# A nanobody against ubiquitin-related modifier 1

The target was the ubiquitin-related modifier 1 homolog from Cucujiformia.

Target sequence: MKVNCEYGGGCDLLFGTKQETYELPSSSTAWTVGELLLWLAEKHLKTTQENFLQGDSVRPGILVMINEMDWELLDTTNYVLKENDTVIFFSTLHGG

Starting nanobody, numbered sequentially: EVQLVESGGGTVQPGGSLRLSCEVSGTIRRILIDGWDRQAPGKQRELVATIDSRGGTNYADSVKGRFAISRDKDKNTVYLEMNNLKPEDTAVYYCDVLVRSAVTNDVGMSWGQGTQVTVSS

Co-folded model of the target and the binder:
């Protein structure tokens, strides 16, 4: 399964790139965004996980968009990824 | 470059209404999210409302049912209609936008200078 990830606002420094298309490992079950977060942190993060994760979600101040929609209007970490979904991670300095 | 111009702030009595406007211009391929944040004296800046590129809206719990965010795509302008205003709504309100740049194709966020809203009896 292919997913497109884009990074900005400092997340690009955490991952060492502004964008990358990943081929997610095959699974007997569908991939959720929550599973993607853990996989990204394990396989692609260039810094400590605390700079990206808090618990089972992203660190406060990181905006997540899925296909140009705010993930808060979707099922956040429980959103089921689809082929060629685009996920944007943008760290805001004005965090909420 | 992205420019945001806020207007519509002012002083009103409790229970009153205001409409904030934010006109967005610049080298923009696509606007991903428009939004409003606010900051009261001595408090942290907080999210008020957002509207995404597909029209989906999200509101802070403290303003649900009283505030409405909307967008006029023809004018490239986002609005915040504020009804039943309370003294705790007193703050500087900032328009913000996450955009895809027409030049770099990167995403970036911009904020306006802010507009003061004061609710006093």
């Amino acid at each position: 399964m292919k997913v497109n990830c884009e990074y900005g606002g400092g997340c690009d420094l955490l991952f060492g790139t502004k964008q990358e298309t990943y081929e997610l490992p095959s699974s007997s079950t569908a991939w959720t965004v929550g599973e993607l977060l853990l996989w990204l942190a394990e396989k692609h993060l260039k810094t400590t996980q605390e700079n990206f994760l808090q618990g089972d979600s992203v660190r406060p101040g990181i905006l997540v968009m899925i296909n140009e929609m705010d993930w808060e209007l979707l099922d956040t970490t429980n959103y089921v990824l689809k082929e060629n979904d685009t996920v944007i991670f943008f760290s805001t300095l004005h965090g909420g | 470059e992205v420019q945001l111009v806020e207007s519509g702030g002012g002083t009103v009595q409790p229970g009153g209404s205001l409409r904030l406007s934010c006109e967005v211009s610049g080298t923009i391929r696509r606007i991903l999210i428009d939004g409003w944040d606010r900051q009261a004296p001595g408090k942290q800046r907080e999210l008020v409302a957002t509207i995404d590129s597909r029209g989906g809206t999200n509101y802070a719990d403290s303003v649900k049912g009283r505030f409405a965010i909307s967008r006029d795509k023809d004018k490239n302008t986002v609005y915040l209609e504020m009804n039943n205003l309370k003294p705790e709504d007193t703050a500087v309100y900032y328009c913000d936008v996450l955009v895809r740049s027409a030049v770099t194709n990167d995403v970036g966020m911009s904020w306006g200078q802010g507009t003061q809203v004061t609710v006093s009896s």

All structures and outcomes were computed, not measured, with each effect obtained by comparing how a predictive model rated the interfaces.

## The three binder loops

The starting nanobody was the first reference, the best design so far. Next to it, a variant carrying p.Arg30Gly, p.Leu32Glu and p.Gly108Ser was predicted to bind worse. Neither design had a reliable placement on the target, so contacts could not explain the difference.

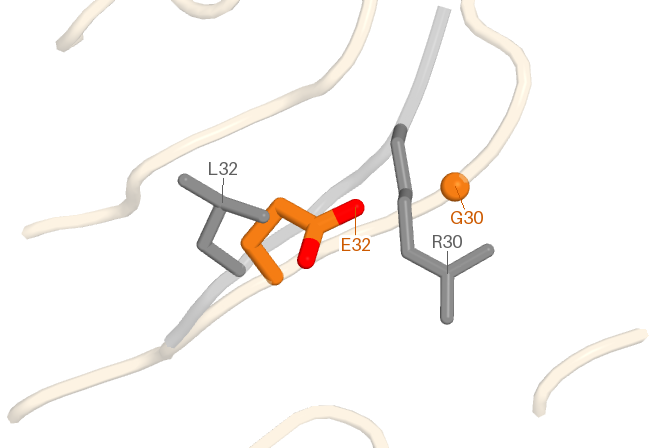
Mutations p.Leu32Glu and p.Arg30Gly, with the old binder overlaid on the new pose; old side chains are gray, new ones orange and target residues blue, though none is near enough to appear here. Only one of the repeated predictions is pictured each time, with dashes for its possible hydrogen bonds; the text follows the consensus of the predictions, so the two can differ.

When p.Leu98Ile, p.Arg100Tyr and p.Asp106Glu were introduced into CDR3, predicted binding was weakened. The docking remained uncertain.

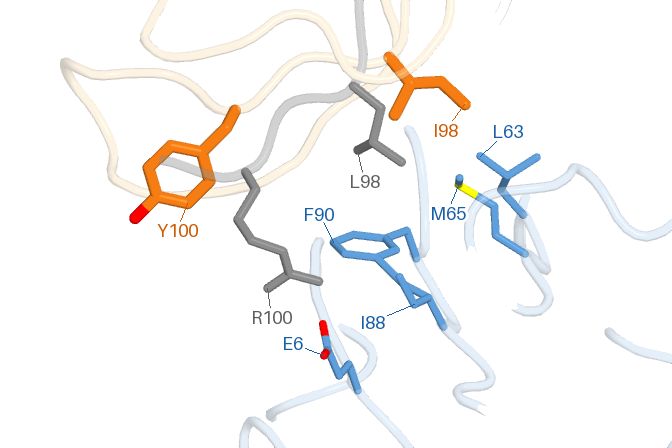
Mutations p.Leu98Ile and p.Arg100Tyr with target Glu6, Leu63, Met65, Ile88 and Phe90.

With p.Leu32Met in place, the modelled target was engaged less well than by the reference. This more flexible hydrophobic side chain in CDR1 brought no dependable pose.

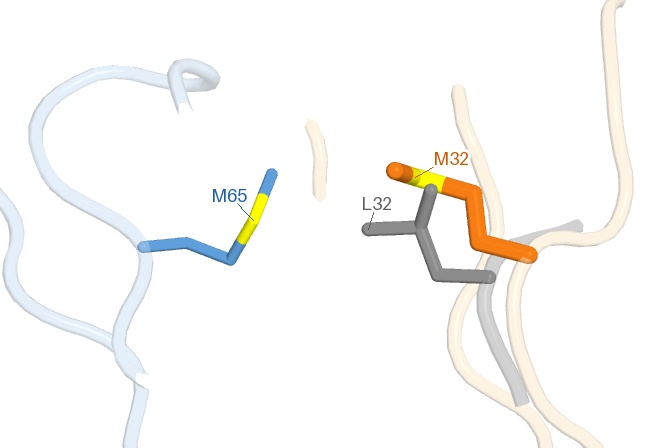
Mutation p.Leu32Met with target Met65, the old binder overlaid on the new pose.

Benchmarked against the reference, the combination of p.Asp52Trp, p.Leu98Phe and p.Arg100Lys ranked lower for predicted binding. Despite added aromatic bulk in CDR2 and CDR3, the interface stayed undefined.

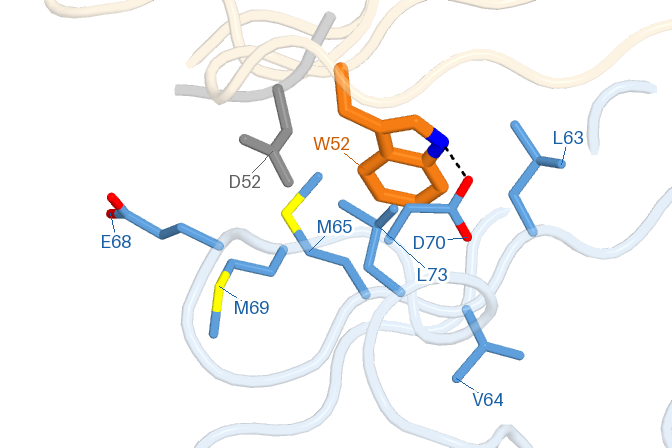
Mutation p.Asp52Trp with target residues including Met65, Met69 and Asp70.

Next to the reference, the variant with p.Arg30Ile, p.Leu32Phe and p.Arg54Lys was expected to bind worse. It too lacked a trustworthy pose, and the starting sequence remained the reference.

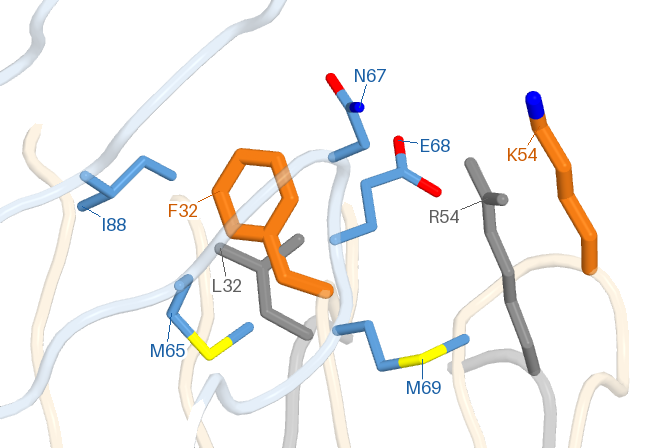
Mutations p.Leu32Phe and p.Arg54Lys with target residues including Met65, Asn67 and Glu68.

## CDR2 and CDR1

When p.Asn58Arg was introduced, predicted binding improved. A confident pose emerged, in which the binder's Arg58, in CDR2, formed a salt bridge with target Asp70 and lay against Glu72 in a target helix. A long, positive side chain plausibly suited this acidic patch better than short, neutral asparagine. The variant became the reference.

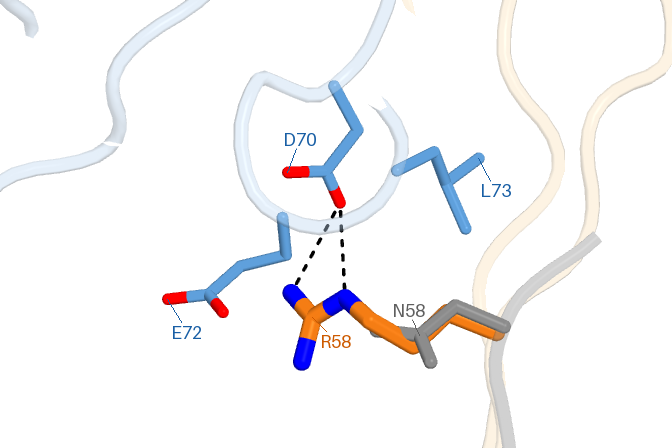
Mutation p.Asn58Arg with target Asp70, Glu72 and Leu73.

With p.Ile33Tyr in place, the modelled target was engaged better than by the reference. In CDR1, isoleucine had touched target Met65 and Asp70, whereas tyrosine rested on Leu63 and Met65, both hydrophobic strand residues. The ring probably covered this surface more effectively. The binder's Arg54 also gained a hydrogen bond to the backbone of target Asn67, and the mutation was kept.

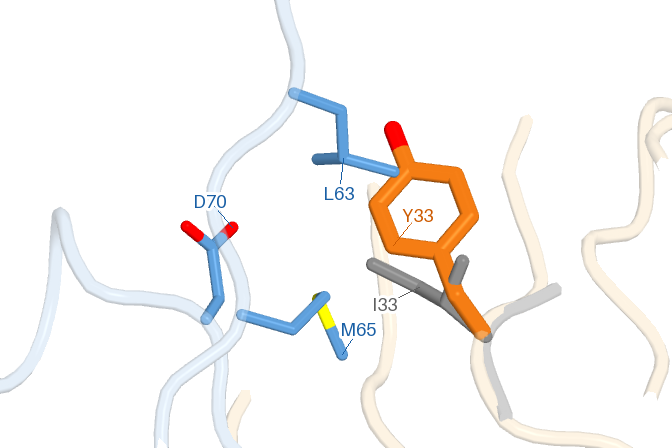
Mutation p.Ile33Tyr with target Leu63, Met65 and Asp70.

Benchmarked against the new reference, the variant with p.Arg30Lys, p.Tyr33His and p.Arg58Ser ranked far lower for predicted binding. The pose became unreliable. In the reference, the binder's Arg30 and Arg58 had formed salt bridges with target Glu68 and Asp70, respectively, and Tyr33 had covered the hydrophobic strand residues. Serine could not replace the charge and histidine was smaller and more polar, but no single cause was isolated.

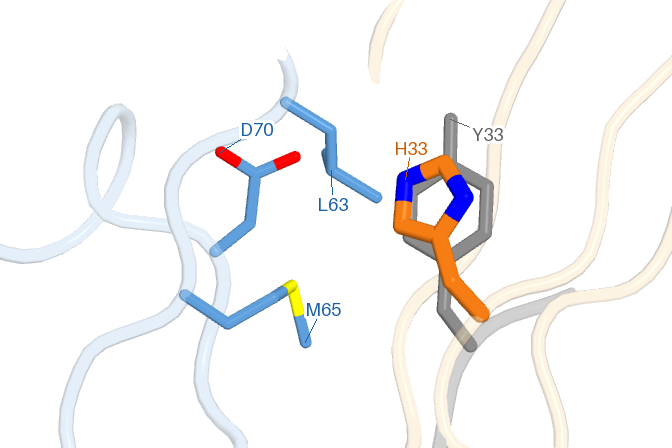
Mutation p.Tyr33His with target Leu63, Met65 and Asp70.

## CDR2 and CDR3

Next to the reference, the variant with p.Ser53Ala, p.Ser101Ile and p.Gly108Ser was predicted to bind better. The binder's Ser53 had hydrogen-bonded to target Glu68, including its backbone. Alanine packed against that loop residue and made a backbone-to-backbone hydrogen bond, suggesting that the hydroxyl was dispensable. In CDR3, position 101 made no lasting contact and position 108 only grazed target Phe90, both before and after. All three mutations were carried forward, their contributions unresolved.

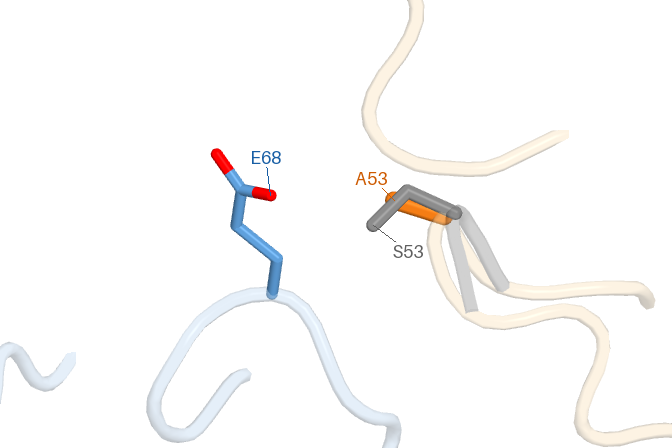
Mutation p.Ser53Ala with target Glu68.

When p.Gly56Val, p.Thr57Val and p.Met109Ile were introduced, predicted binding was greatly weakened. No reliable pose survived. Binder residues 56 and 57 had merely brushed target Leu73, while Met109 had rested on target Phe90 and Thr92. Valine may have strained CDR2 where glycine had allowed flexibility, or branched isoleucine may have lacked methionine's reach.

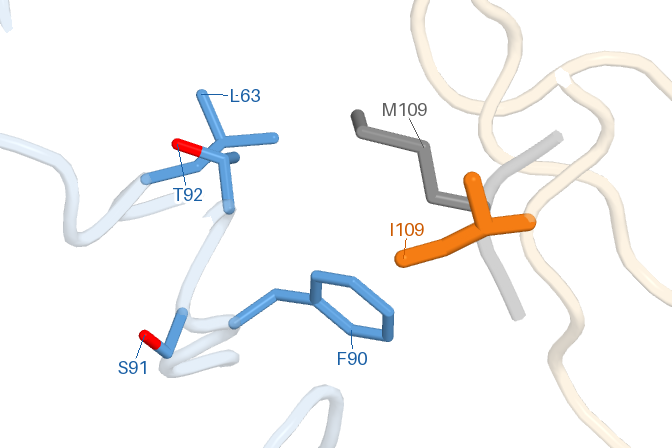
Mutation p.Met109Ile with target residues including Phe90 and Thr92, the variant overlaid on the earlier design's pose.

With p.Val99Phe in place, the modelled target was engaged better than by the reference. Neither side chain touched the target consistently, so contacts did not explain the gain, although an effect on the shape of CDR3 was conceivable. The mutation joined the reference.

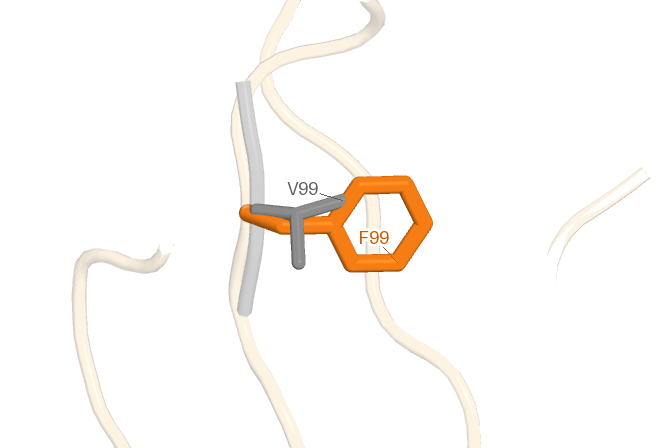
Mutation p.Val99Phe, with no target residue near enough to be drawn.

Benchmarked against that reference, the p.Asp52Ala variant ranked far lower for predicted binding. The binder's Asp52 had fitted against target Met69 and Asp70 and hydrogen-bonded to the Asp70 backbone. Alanine only skimmed target Met65, Glu68 and Asp70. New contacts elsewhere, including a salt bridge from binder Arg100 to target Glu68, did not compensate. Aspartate's backbone bond thus appeared valuable, even in acidic surroundings.

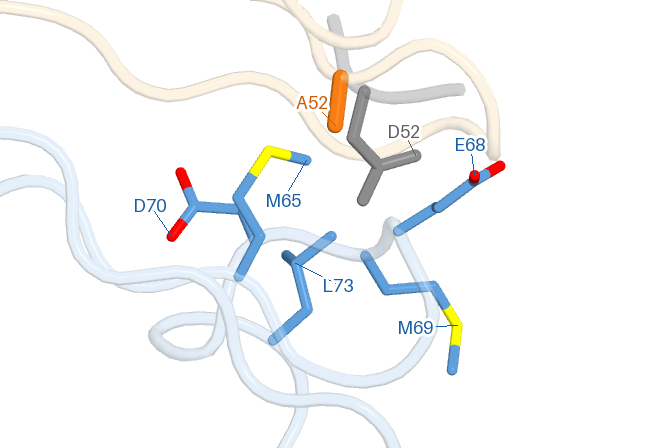
Mutation p.Asp52Ala with target residues including Glu68, Met69 and Asp70.

## Around the target's loop and strands

Next to the reference, the variant with p.Arg30Ser, p.Asp34Ala and p.Val107Pro was expected to bind better. Binder position 30 gave up its packing and salt bridge with target Glu68, and position 34 had no persistent contact in either form. Pro107 lay on the target's strand residues Ile88 and Phe90, as valine had. These contacts did not account for the gain, though proline may have stiffened CDR3. The three mutations were retained together.

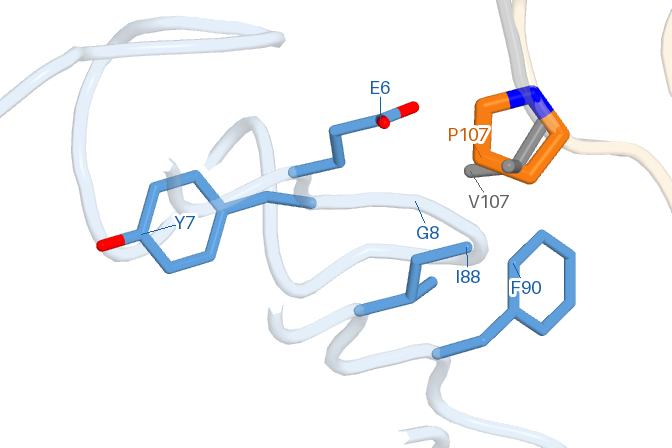
Mutation p.Val107Pro with target residues including Glu6, Ile88 and Phe90.

When p.Asp52Tyr was introduced, predicted binding was sharply weakened. Tyrosine hydrogen-bonded to target Asp70 and touched Leu73, but aspartate's backbone bond and its contact with target Met69 were gone. The neighbouring binder Ala53 also lost its hold on target Glu68. Since alanine had fared badly too, the site seemed to favor a compact hydrogen-bond acceptor.

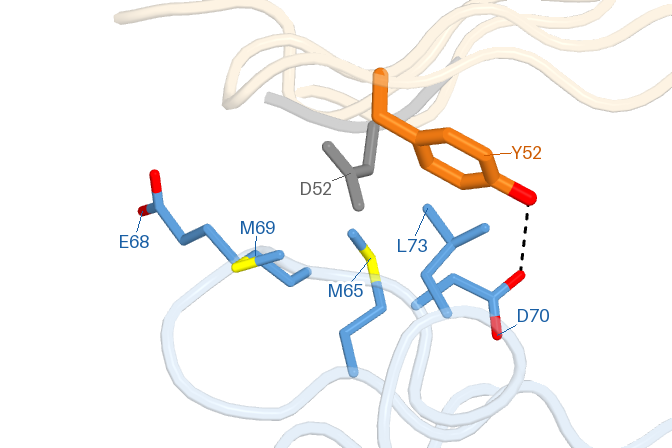
Mutation p.Asp52Tyr with target residues including Glu68, Met69, Asp70 and Leu73.

With p.Val103Ala in place, the modelled target was engaged about as well as by the reference. Neither residue made sustained contact, consistent with a tolerant CDR3 position. Valine was kept.

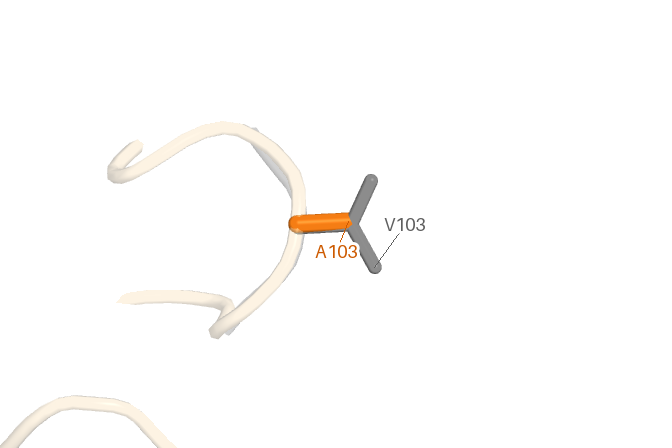
Mutation p.Val103Ala, with no target residue within drawing range.

Benchmarked against the reference, the p.Leu32Tyr variant ranked far lower for predicted binding. Like leucine, tyrosine lay against target Glu68, and it also reached target Ile88, while binder Trp111 picked up target Leu93. These added contacts left the loss unexplained. Leucine's particular shape may have mattered, as every earlier variant that replaced it had also ranked lower.

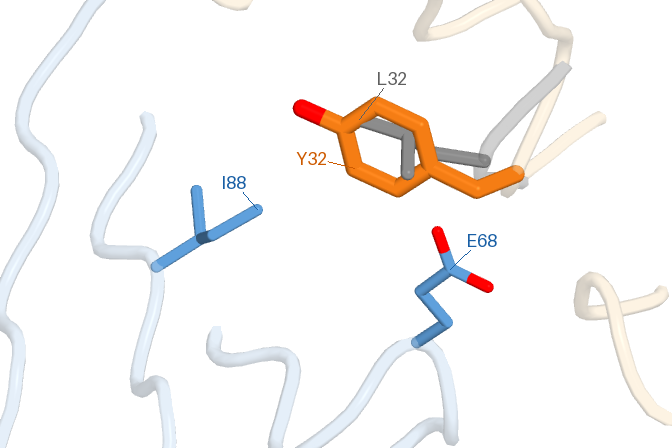
Mutation p.Leu32Tyr with target Glu68 and Ile88.

Next to the reference, the variant with p.Tyr33Ile, p.Ala53Ser and p.Arg58Asn was predicted to bind far worse. All three restored starting residues. Ile33 still touched target Leu63 and Met65, along with Asp70, and Ser53 bonded to the backbone of target Glu68 without packing against it. Asn58 made only glancing contact with target Asp70 and Glu72, forfeiting the salt bridge. The result agreed with the earlier individual gains from tyrosine and arginine.

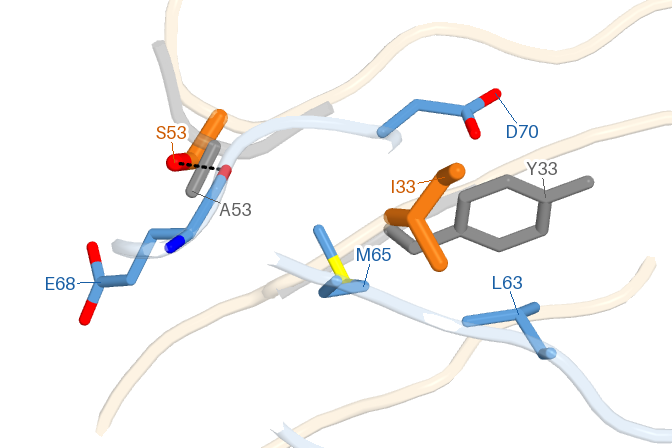
Mutations p.Tyr33Ile and p.Ala53Ser with target Leu63, Met65, Glu68 and Asp70.

When p.Tyr33Val, p.Arg58Pro and p.Asp106His were introduced, predicted binding was severely weakened. The nanobody adopted a different pose. Val33 lay on target Leu63 and Phe90, Pro58 on target Leu93, and His106 bonded to target Glu68. The salt bridges from binder Arg58 to target Asp70 and from binder Asp106 to target Lys18 were both lost, which may have freed the binder to shift.

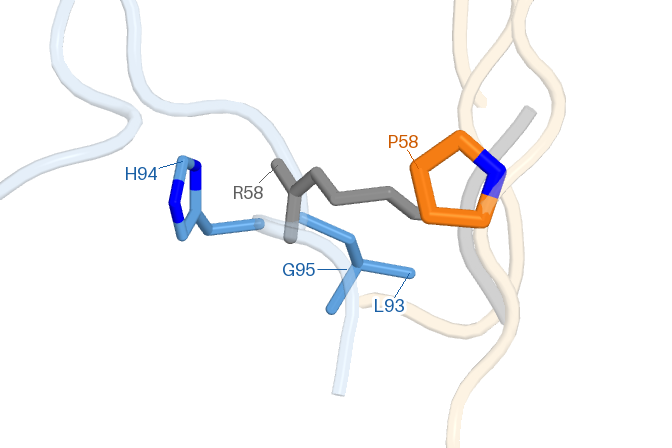
Mutation p.Arg58Pro with target Leu93, His94 and Gly95, the old binder overlaid on the new pose.

## The interface as a whole

The best design was the reference established by the step combining p.Arg30Ser, p.Asp34Ala and p.Val107Pro. It also carried p.Ile33Tyr, p.Ser53Ala, p.Asn58Arg, p.Val99Phe, p.Ser101Ile and p.Gly108Ser. Its modelled interface was confident, and its predicted binding far surpassed that of the start.

Final sequence: EVQLVESGGGTVQPGGSLRLSCEVSGTIRSILYAGWDRQAPGKQRELVATIDARGGTRYADSVKGRFAISRDKDKNTVYLEMNNLKPEDTAVYYCDVLFRIAVTNDPSMSWGQGTQVTVSS

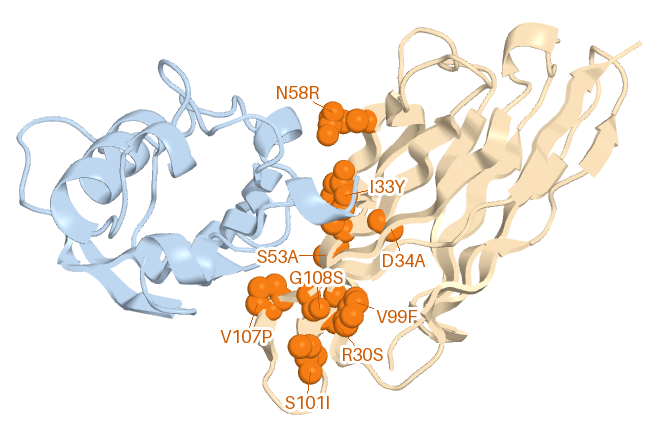
The final complex, with the target pale blue, the binder pale orange and side chains that differ from the start as orange spheres.

Along the target's acidic loop and helix, the predictions favored a long cation at binder position 58, a compact aspartate at 52 for the Asp70 backbone, and leucine at 32 beside Glu68. In the final model, binder Ala53 and Arg54 also held the target's Asn67 to Met69 segment through backbone hydrogen bonds, packing and an arginine salt bridge to Glu68.

On the target's strands, the predictions favored hydrophobic cover, most clearly from binder Tyr33 over Leu63 and Met65. Binder Leu98, Pro107 and Met109 gathered around target Phe90, while Arg100 and Asp106 paired with target Glu6 and Lys18, respectively, although none of these CDR3 residues was tested alone. The changes to avoid, by the same predictions, were shrinking or enlarging the binder's Asp52, replacing Leu32, and giving up Tyr33 and Arg58.